The target was a bacterial cupin, with this sequence: MSTYEQVIEHKSFSEPDETREFSHGKAEILRIGHSEVGRFTFRPGWRWTNDIQPLAQTPTCQAPHFQYHVAGKLAILMDDGTEIIAGPGDITSLPAGHDAWVVGDEAVVVVDWFGASNYARKA

The starting binder was an antibody Fv, made of a heavy chain (HC) and a light chain (LC): VH: QVQLQQSGPRLVRPSQTLSLTCAISGDSVSNTNAIHSWIRQSPSRGLEWLGRTYYRSRWKNDYAVSVKSRITVNPDTSRNQFTLQLNSVTPEDTALYYCARRVYPENGENEYYWGQGTLVTVSS VL: QSALTQPASVSGSPGQSITISCTGTSSDVGDLVTVTWYQQHPDKAPKVLLYYVDVRPSGVSSRFSGSKSGNTASLTISGLQAEDQADYHCSSYASNNLYVFGGGTKLTVL

Let's begin with the site. It centred on target strands carrying the acidic E83 and the nonpolar A75, L77, I84, I85 and W101. Nearby lay an acidic target loop, D79 and D80, along with target R47, N50 and K73. Numbering ran sequentially along each chain, without an antibody scheme. Every structure and outcome here was computed by a predictive model, and none was measured.

## Round 1: HC E106->S

HC E106, in CDR-H3, made a hydrogen bond to target N50 through its own backbone. With serine there, predicted affinity rose, and the edit was carried forward.

The backbone bond survived, so it did not require glutamate. Elsewhere, LC Y52 gained a hydrogen bond to target E83, HC R52 and HC Y104 lost their polar links to that residue, and LC L32 let go of target I84. These shifts did not clearly explain the gain.

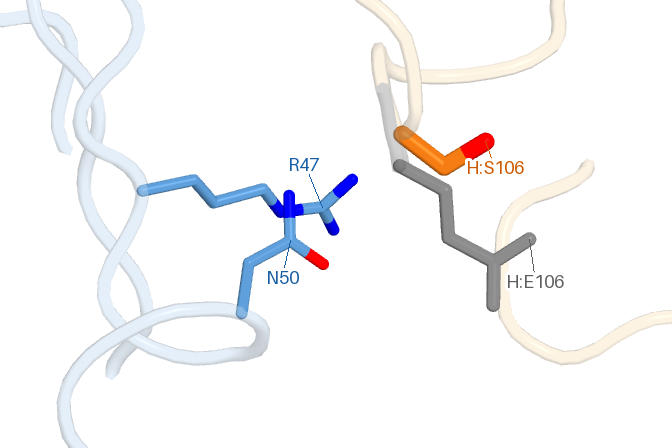
HC E106->S is shown beside target R47 and N50, with the old side chain gray, the new one orange and target residues blue. Only one of the repeated predictions is pictured each time, with dashes for its possible hydrogen bonds; the discussion ignores those that don't recur across predictions.

## Round 2: HC R56->M

In CDR-H2, HC R56 lay against target L77 and formed a salt bridge with target D79. The methionine variant was expected to be a far weaker binder and was set aside.

It could not be placed reliably on the target. Methionine offered length without charge, probably a poor trade beside an acidic loop.

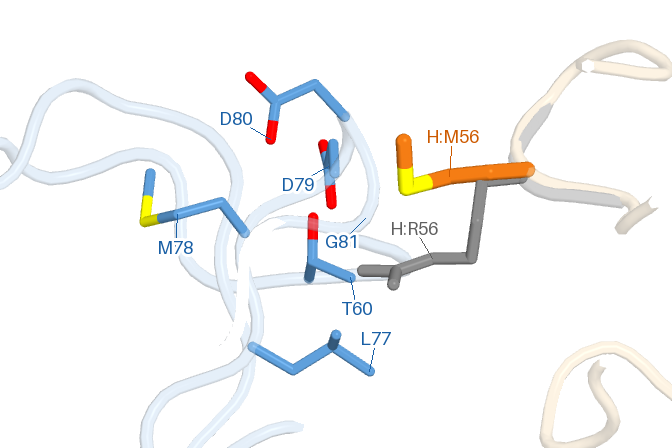
HC R56->M is overlaid on the earlier design's pose, near target T60, L77, M78, D79, D80 and G81.

## Round 3: HC P105->R

HC P105 rested on target W101 while its backbone hydrogen-bonded to target R47. Arginine sent predicted affinity sharply down, so proline stayed.

The modelled complex was too uncertain to read. The edit may have loosened CDR-H3, brought a positive charge too near target R47, or both.

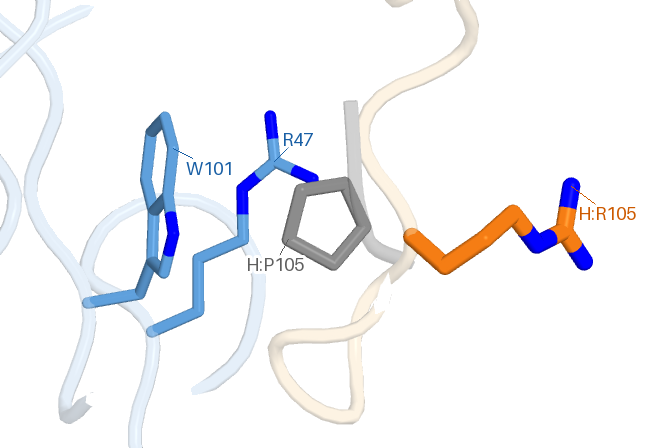
HC P105->R is shown with target R47 and W101.

## Round 4: HC Y104->W + LC L32->I

HC Y104 touched target L77 and W101. LC L32, in CDR-L1, touched target A86 and D90 and shared a backbone-to-backbone hydrogen bond with target I85. Predicted affinity fell with this pair, and neither edit was kept.

Tryptophan reached the same partners as tyrosine. Isoleucine preserved the backbone bond but traded target A86 and D90 for I84. Either the bulkier ring or the altered branching could have been responsible.

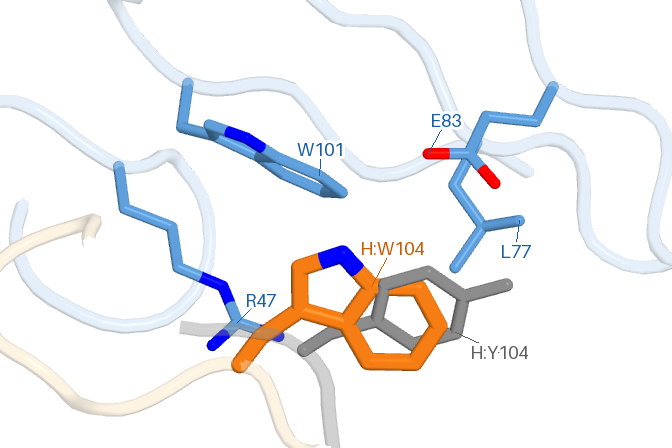
HC Y104->W is shown among target R47, L77, E83 and W101.

## Round 5: HC R56->V

HC R56, still touching target L77 and paired with target D79, now became valine. The result was expected to be a much weaker binder, and arginine remained.

No dependable binding arrangement emerged. Like methionine, valine had no polar group to offer the aspartate, which plausibly accounted for the loss.

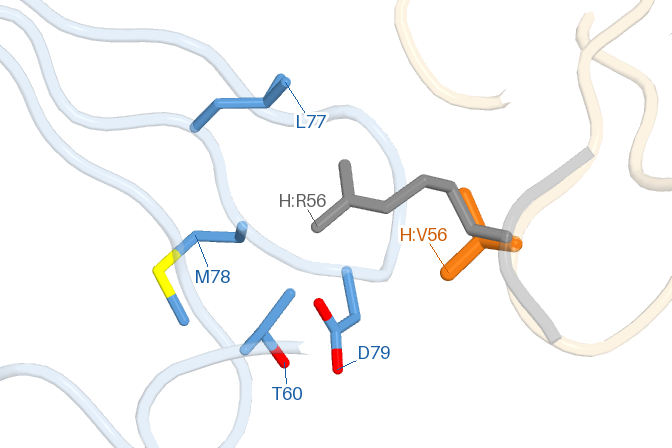
HC R56->V is overlaid on the earlier design's pose, beside target T60, L77, M78 and D79.

## Round 6: LC Y93->L

Over in CDR-L3, LC Y93 hydrogen-bonded to the backbone of target G81 and leaned on target T82 and E83. Leucine raised predicted affinity and joined the best design so far.

Notice that leucine kept only the contact with target E83, while LC L32 regained target I84. Perhaps the smaller side chain let the neighbouring loop settle against the strand.

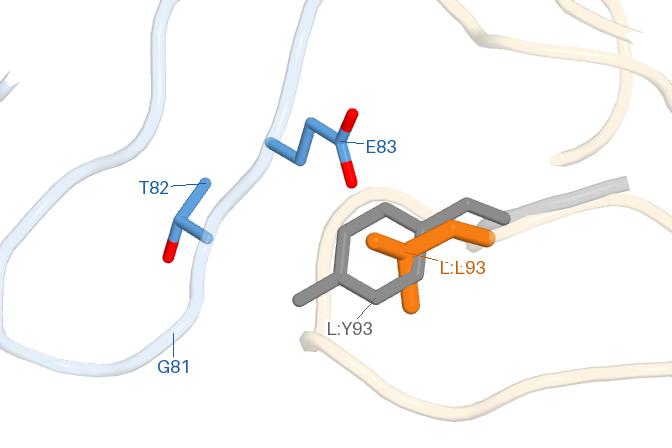
LC Y93->L is shown with target G81, T82 and E83.

## Round 7: LC L32->I + LC Y52->M

LC L32 now met target I84, A86 and D90, besides its backbone bond to I85. LC Y52, in CDR-L2, covered target A75, E83, I85 and V103 and hydrogen-bonded to E83. Predicted affinity fell steeply when both were replaced, and the pair was dropped.

The variant's position on the target was unresolved. Losing the tyrosine's ring and hydroxyl was a plausible cause, but the two edits could not be separated.

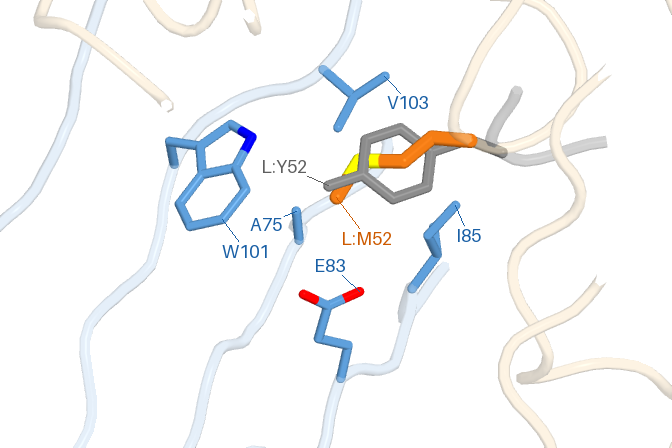
LC Y52->M is shown among target A75, E83, I85, W101 and V103.

## Round 8: HC Y54->F + LC V33->K

HC Y54 made a hydrogen bond to the backbone of target D80, while LC V33 only grazed target I85. Together, the edits gave what was expected to be a stronger binder, and both were carried forward.

Phenylalanine lay against target D80 and G81, suggesting that a ring could serve here without a hydroxyl. Lysine remained as marginal to the interface as valine had been. Even so, neither edit was tested alone, so neither could take the credit.

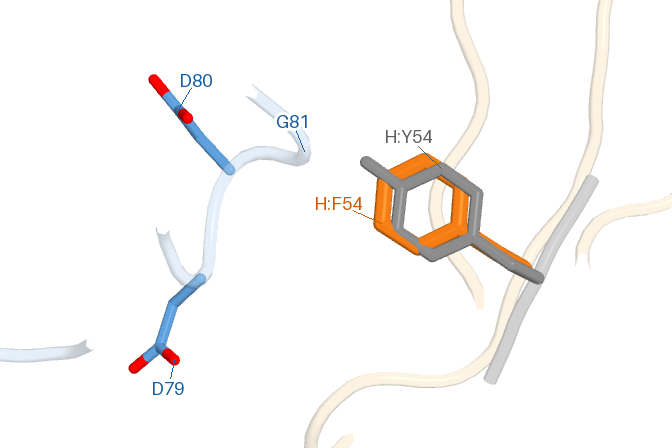
HC Y54->F is shown beside target D79, D80 and G81.

## Round 9: HC R56->V

In the best design so far, HC R56 touched target L77 but no longer formed its salt bridge. Valine in this setting lowered predicted affinity and was not kept.

It sat against target D79, and LC Y52 gained a hydrogen bond to target W101. The penalty was milder than in round 5, possibly because there was no salt bridge to lose, though a nonpolar group still seemed ill suited to the aspartate.

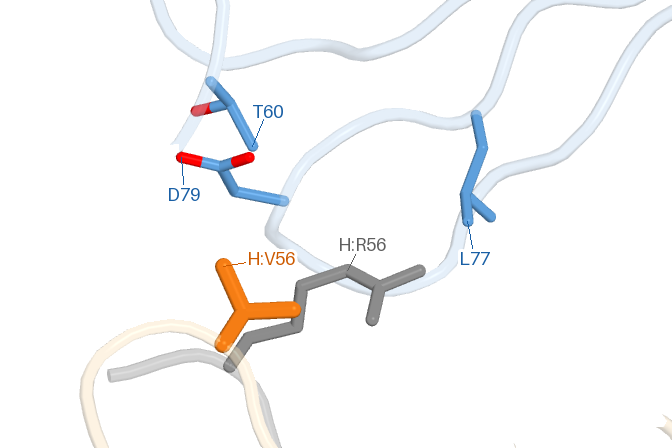
HC R56->V is shown with target T60, L77 and D79.

## Round 10: HC R56->W + LC Y52->Q

HC R56 lay on target L77, and LC Y52 spanned target A75, I85 and V103 while bonding to E83. This double variant was expected to be a far weaker binder and went no further.

There was no trustworthy complex to inspect. A bulky ring by the acidic loop could have hurt, as could the removal of a ring from the nonpolar patch.

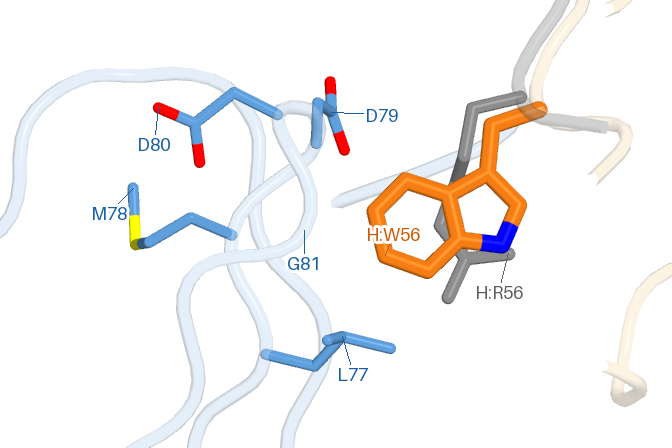
HC R56->W is overlaid on the earlier design's pose, near target L77, M78, D79, D80 and G81.

## Round 11: LC Y52->V

Here LC Y52, with those same contacts to target A75, E83, I85 and V103, was changed alone. The fall in predicted affinity was large, and tyrosine stayed.

Valine reached only target I85, and the hydrogen bond was gone. Being nonpolar was apparently not enough: this patch seemed to need the tyrosine's breadth, its hydroxyl, or both.

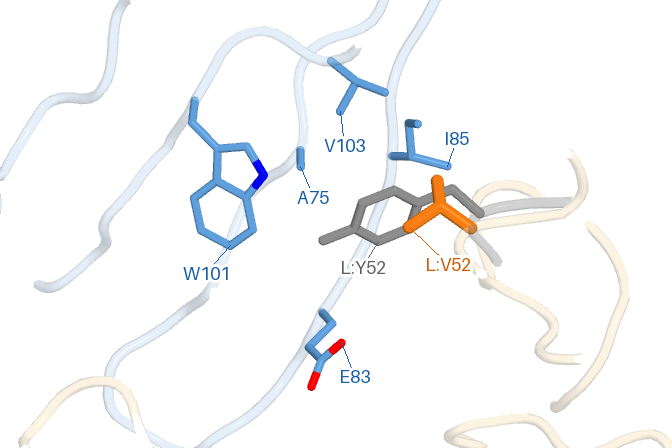
LC Y52->V is shown among target A75, E83, I85, W101 and V103.

## Round 12: LC D54->K

LC D54 formed a salt bridge with target K73, and this edit reversed its charge. Predicted affinity fell, so aspartate was retained.

The lysine found no lasting partner, as one might expect of a positive charge facing another. LC T34 also lost target I84, and new contacts between LC Y52 and target W101 evidently did not compensate.

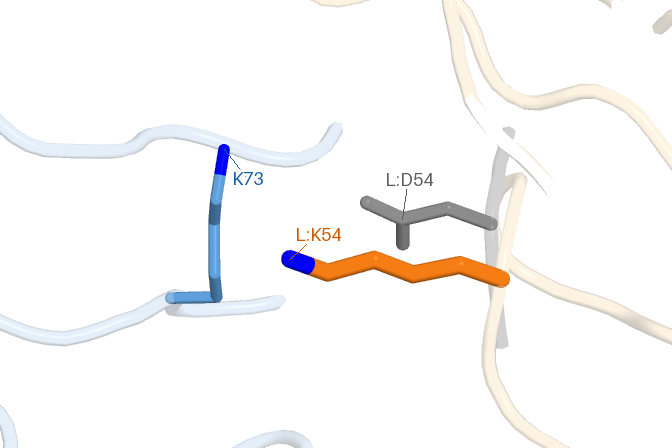
LC D54->K is shown with target K73.

## Round 13: HC S106->G

HC S106 held target N50 through a backbone hydrogen bond, and glycine removed its side chain altogether. Predicted affinity was essentially unchanged, and the best design so far kept serine.

Glycine made the same bond, as glutamate had. The position seemed to work through its backbone, with small residues suiting it better than a long acidic one.

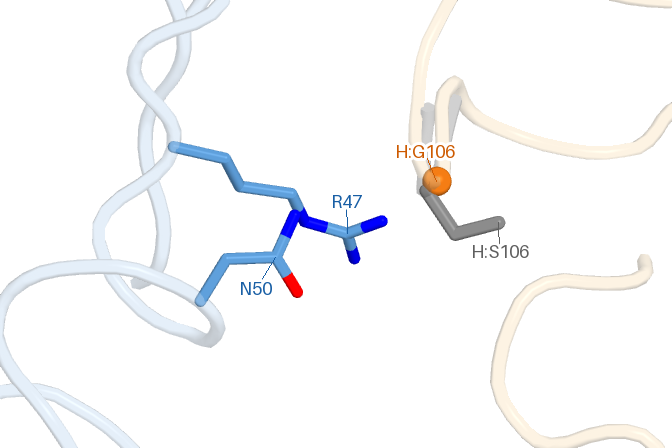
HC S106->G is shown beside target R47 and N50.

## Round 14: LC L32->T + LC Y52->R

LC L32 lay along target I84, I85, A86 and D90 with its backbone bond intact, while LC Y52 covered its patch beside target E83. With threonine and arginine in their places, the antibody was expected to be a much weaker binder. Both edits were discarded.

The prediction settled on no convincing placement. Each edit put a more polar group against largely nonpolar surface, a likely cost, though their shares were unknown.

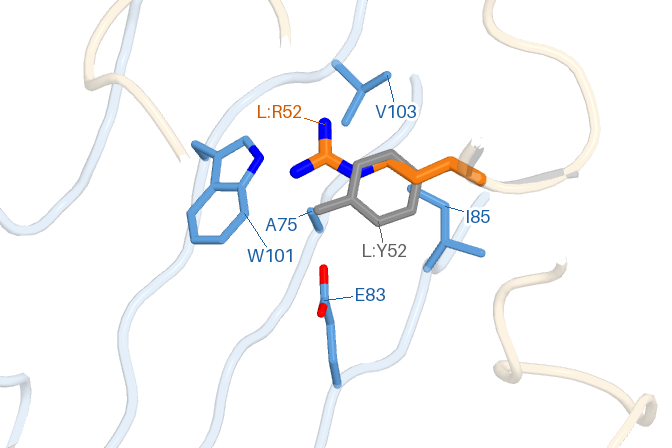
LC Y52->R is overlaid on the earlier design's pose, among target A75, E83, I85, W101 and V103.

## Round 15: LC L93->Y

LC L93, which touched target E83, was returned to the starting tyrosine. Predicted affinity went down, in agreement with round 6, and leucine held its place.

Tyrosine touched target T82, and LC Y52 picked up target W101. However, LC L32 lost target A86, and LC N97 lost a hydrogen bond to the backbone of target D80. Again, the larger ring appeared to unsettle its neighbours.

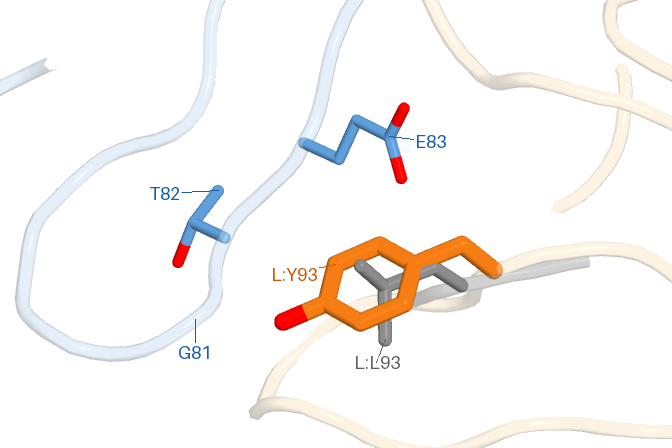
LC L93->Y is shown with target G81, T82 and E83.

## Round 16: HC R56->S

HC R56, resting against target L77, was shortened to serine. Predicted affinity held about level, and the edit was not adopted.

Serine hydrogen-bonded to the backbone of target D79. In this setting, then, a positive charge seemed dispensable if the replacement could make a polar contact with the loop.

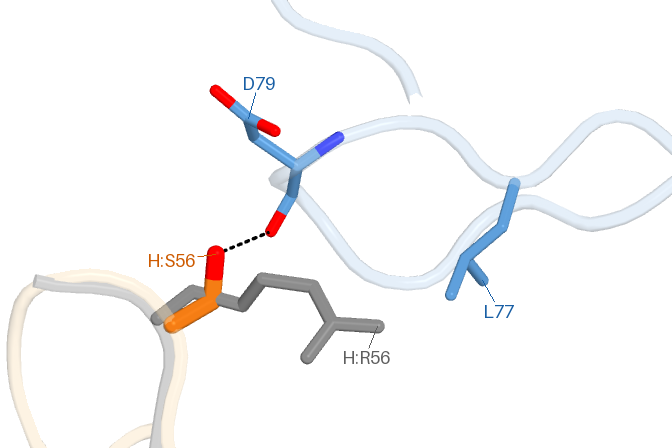
HC R56->S is shown beside target L77 and D79.

## The overall best design

The best design came from round 8 and carried HC Y54->F + HC E106->S + LC V33->K + LC Y93->L. It was expected to be a far stronger binder than the start, with moderate confidence in its modelled interface.

Its sequence was: VH: QVQLQQSGPRLVRPSQTLSLTCAISGDSVSNTNAIHSWIRQSPSRGLEWLGRTFYRSRWKNDYAVSVKSRITVNPDTSRNQFTLQLNSVTPEDTALYYCARRVYPSNGENEYYWGQGTLVTVSS VL: QSALTQPASVSGSPGQSITISCTGTSSDVGDLKTVTWYQQHPDKAPKVLLYYVDVRPSGVSSRFSGSKSGNTASLTISGLQAEDQADYHCSSLASNNLYVFGGGTKLTVL

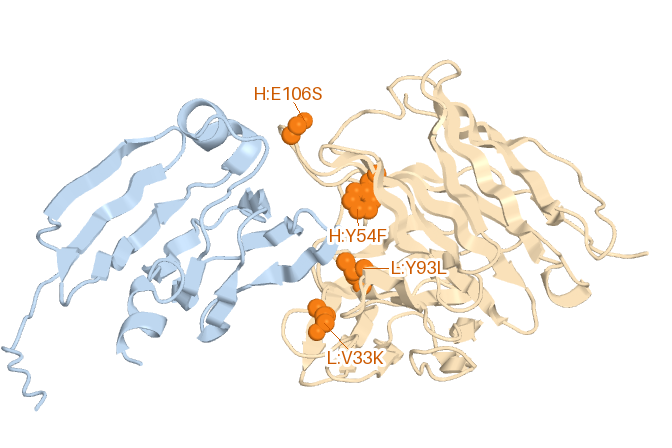
The whole final complex is shown with the target pale blue, the binder pale orange and the side chains that differ from the start as orange spheres.

So what did this target want? The predictions favored tyrosine at LC 52, spanning the nonpolar patch and bonding to target E83, proline at HC 105 against target W101, and aspartate at LC 54 opposite target K73. HC Y104 and LC L32 also carried the modelled interface, though they were changed only in paired edits. HC R102 formed a salt bridge with target E83 and was never varied.

Around that core, the predictions favored leucine over tyrosine at LC 93, a small residue at HC 106, and a polar one, arginine or serine, at HC 56. HC F54 and LC K33 were favored as a pair. They argued against nonpolar side chains at HC 56, arginine at HC 105, lysine at LC 54, and giving up the tyrosine at LC 52.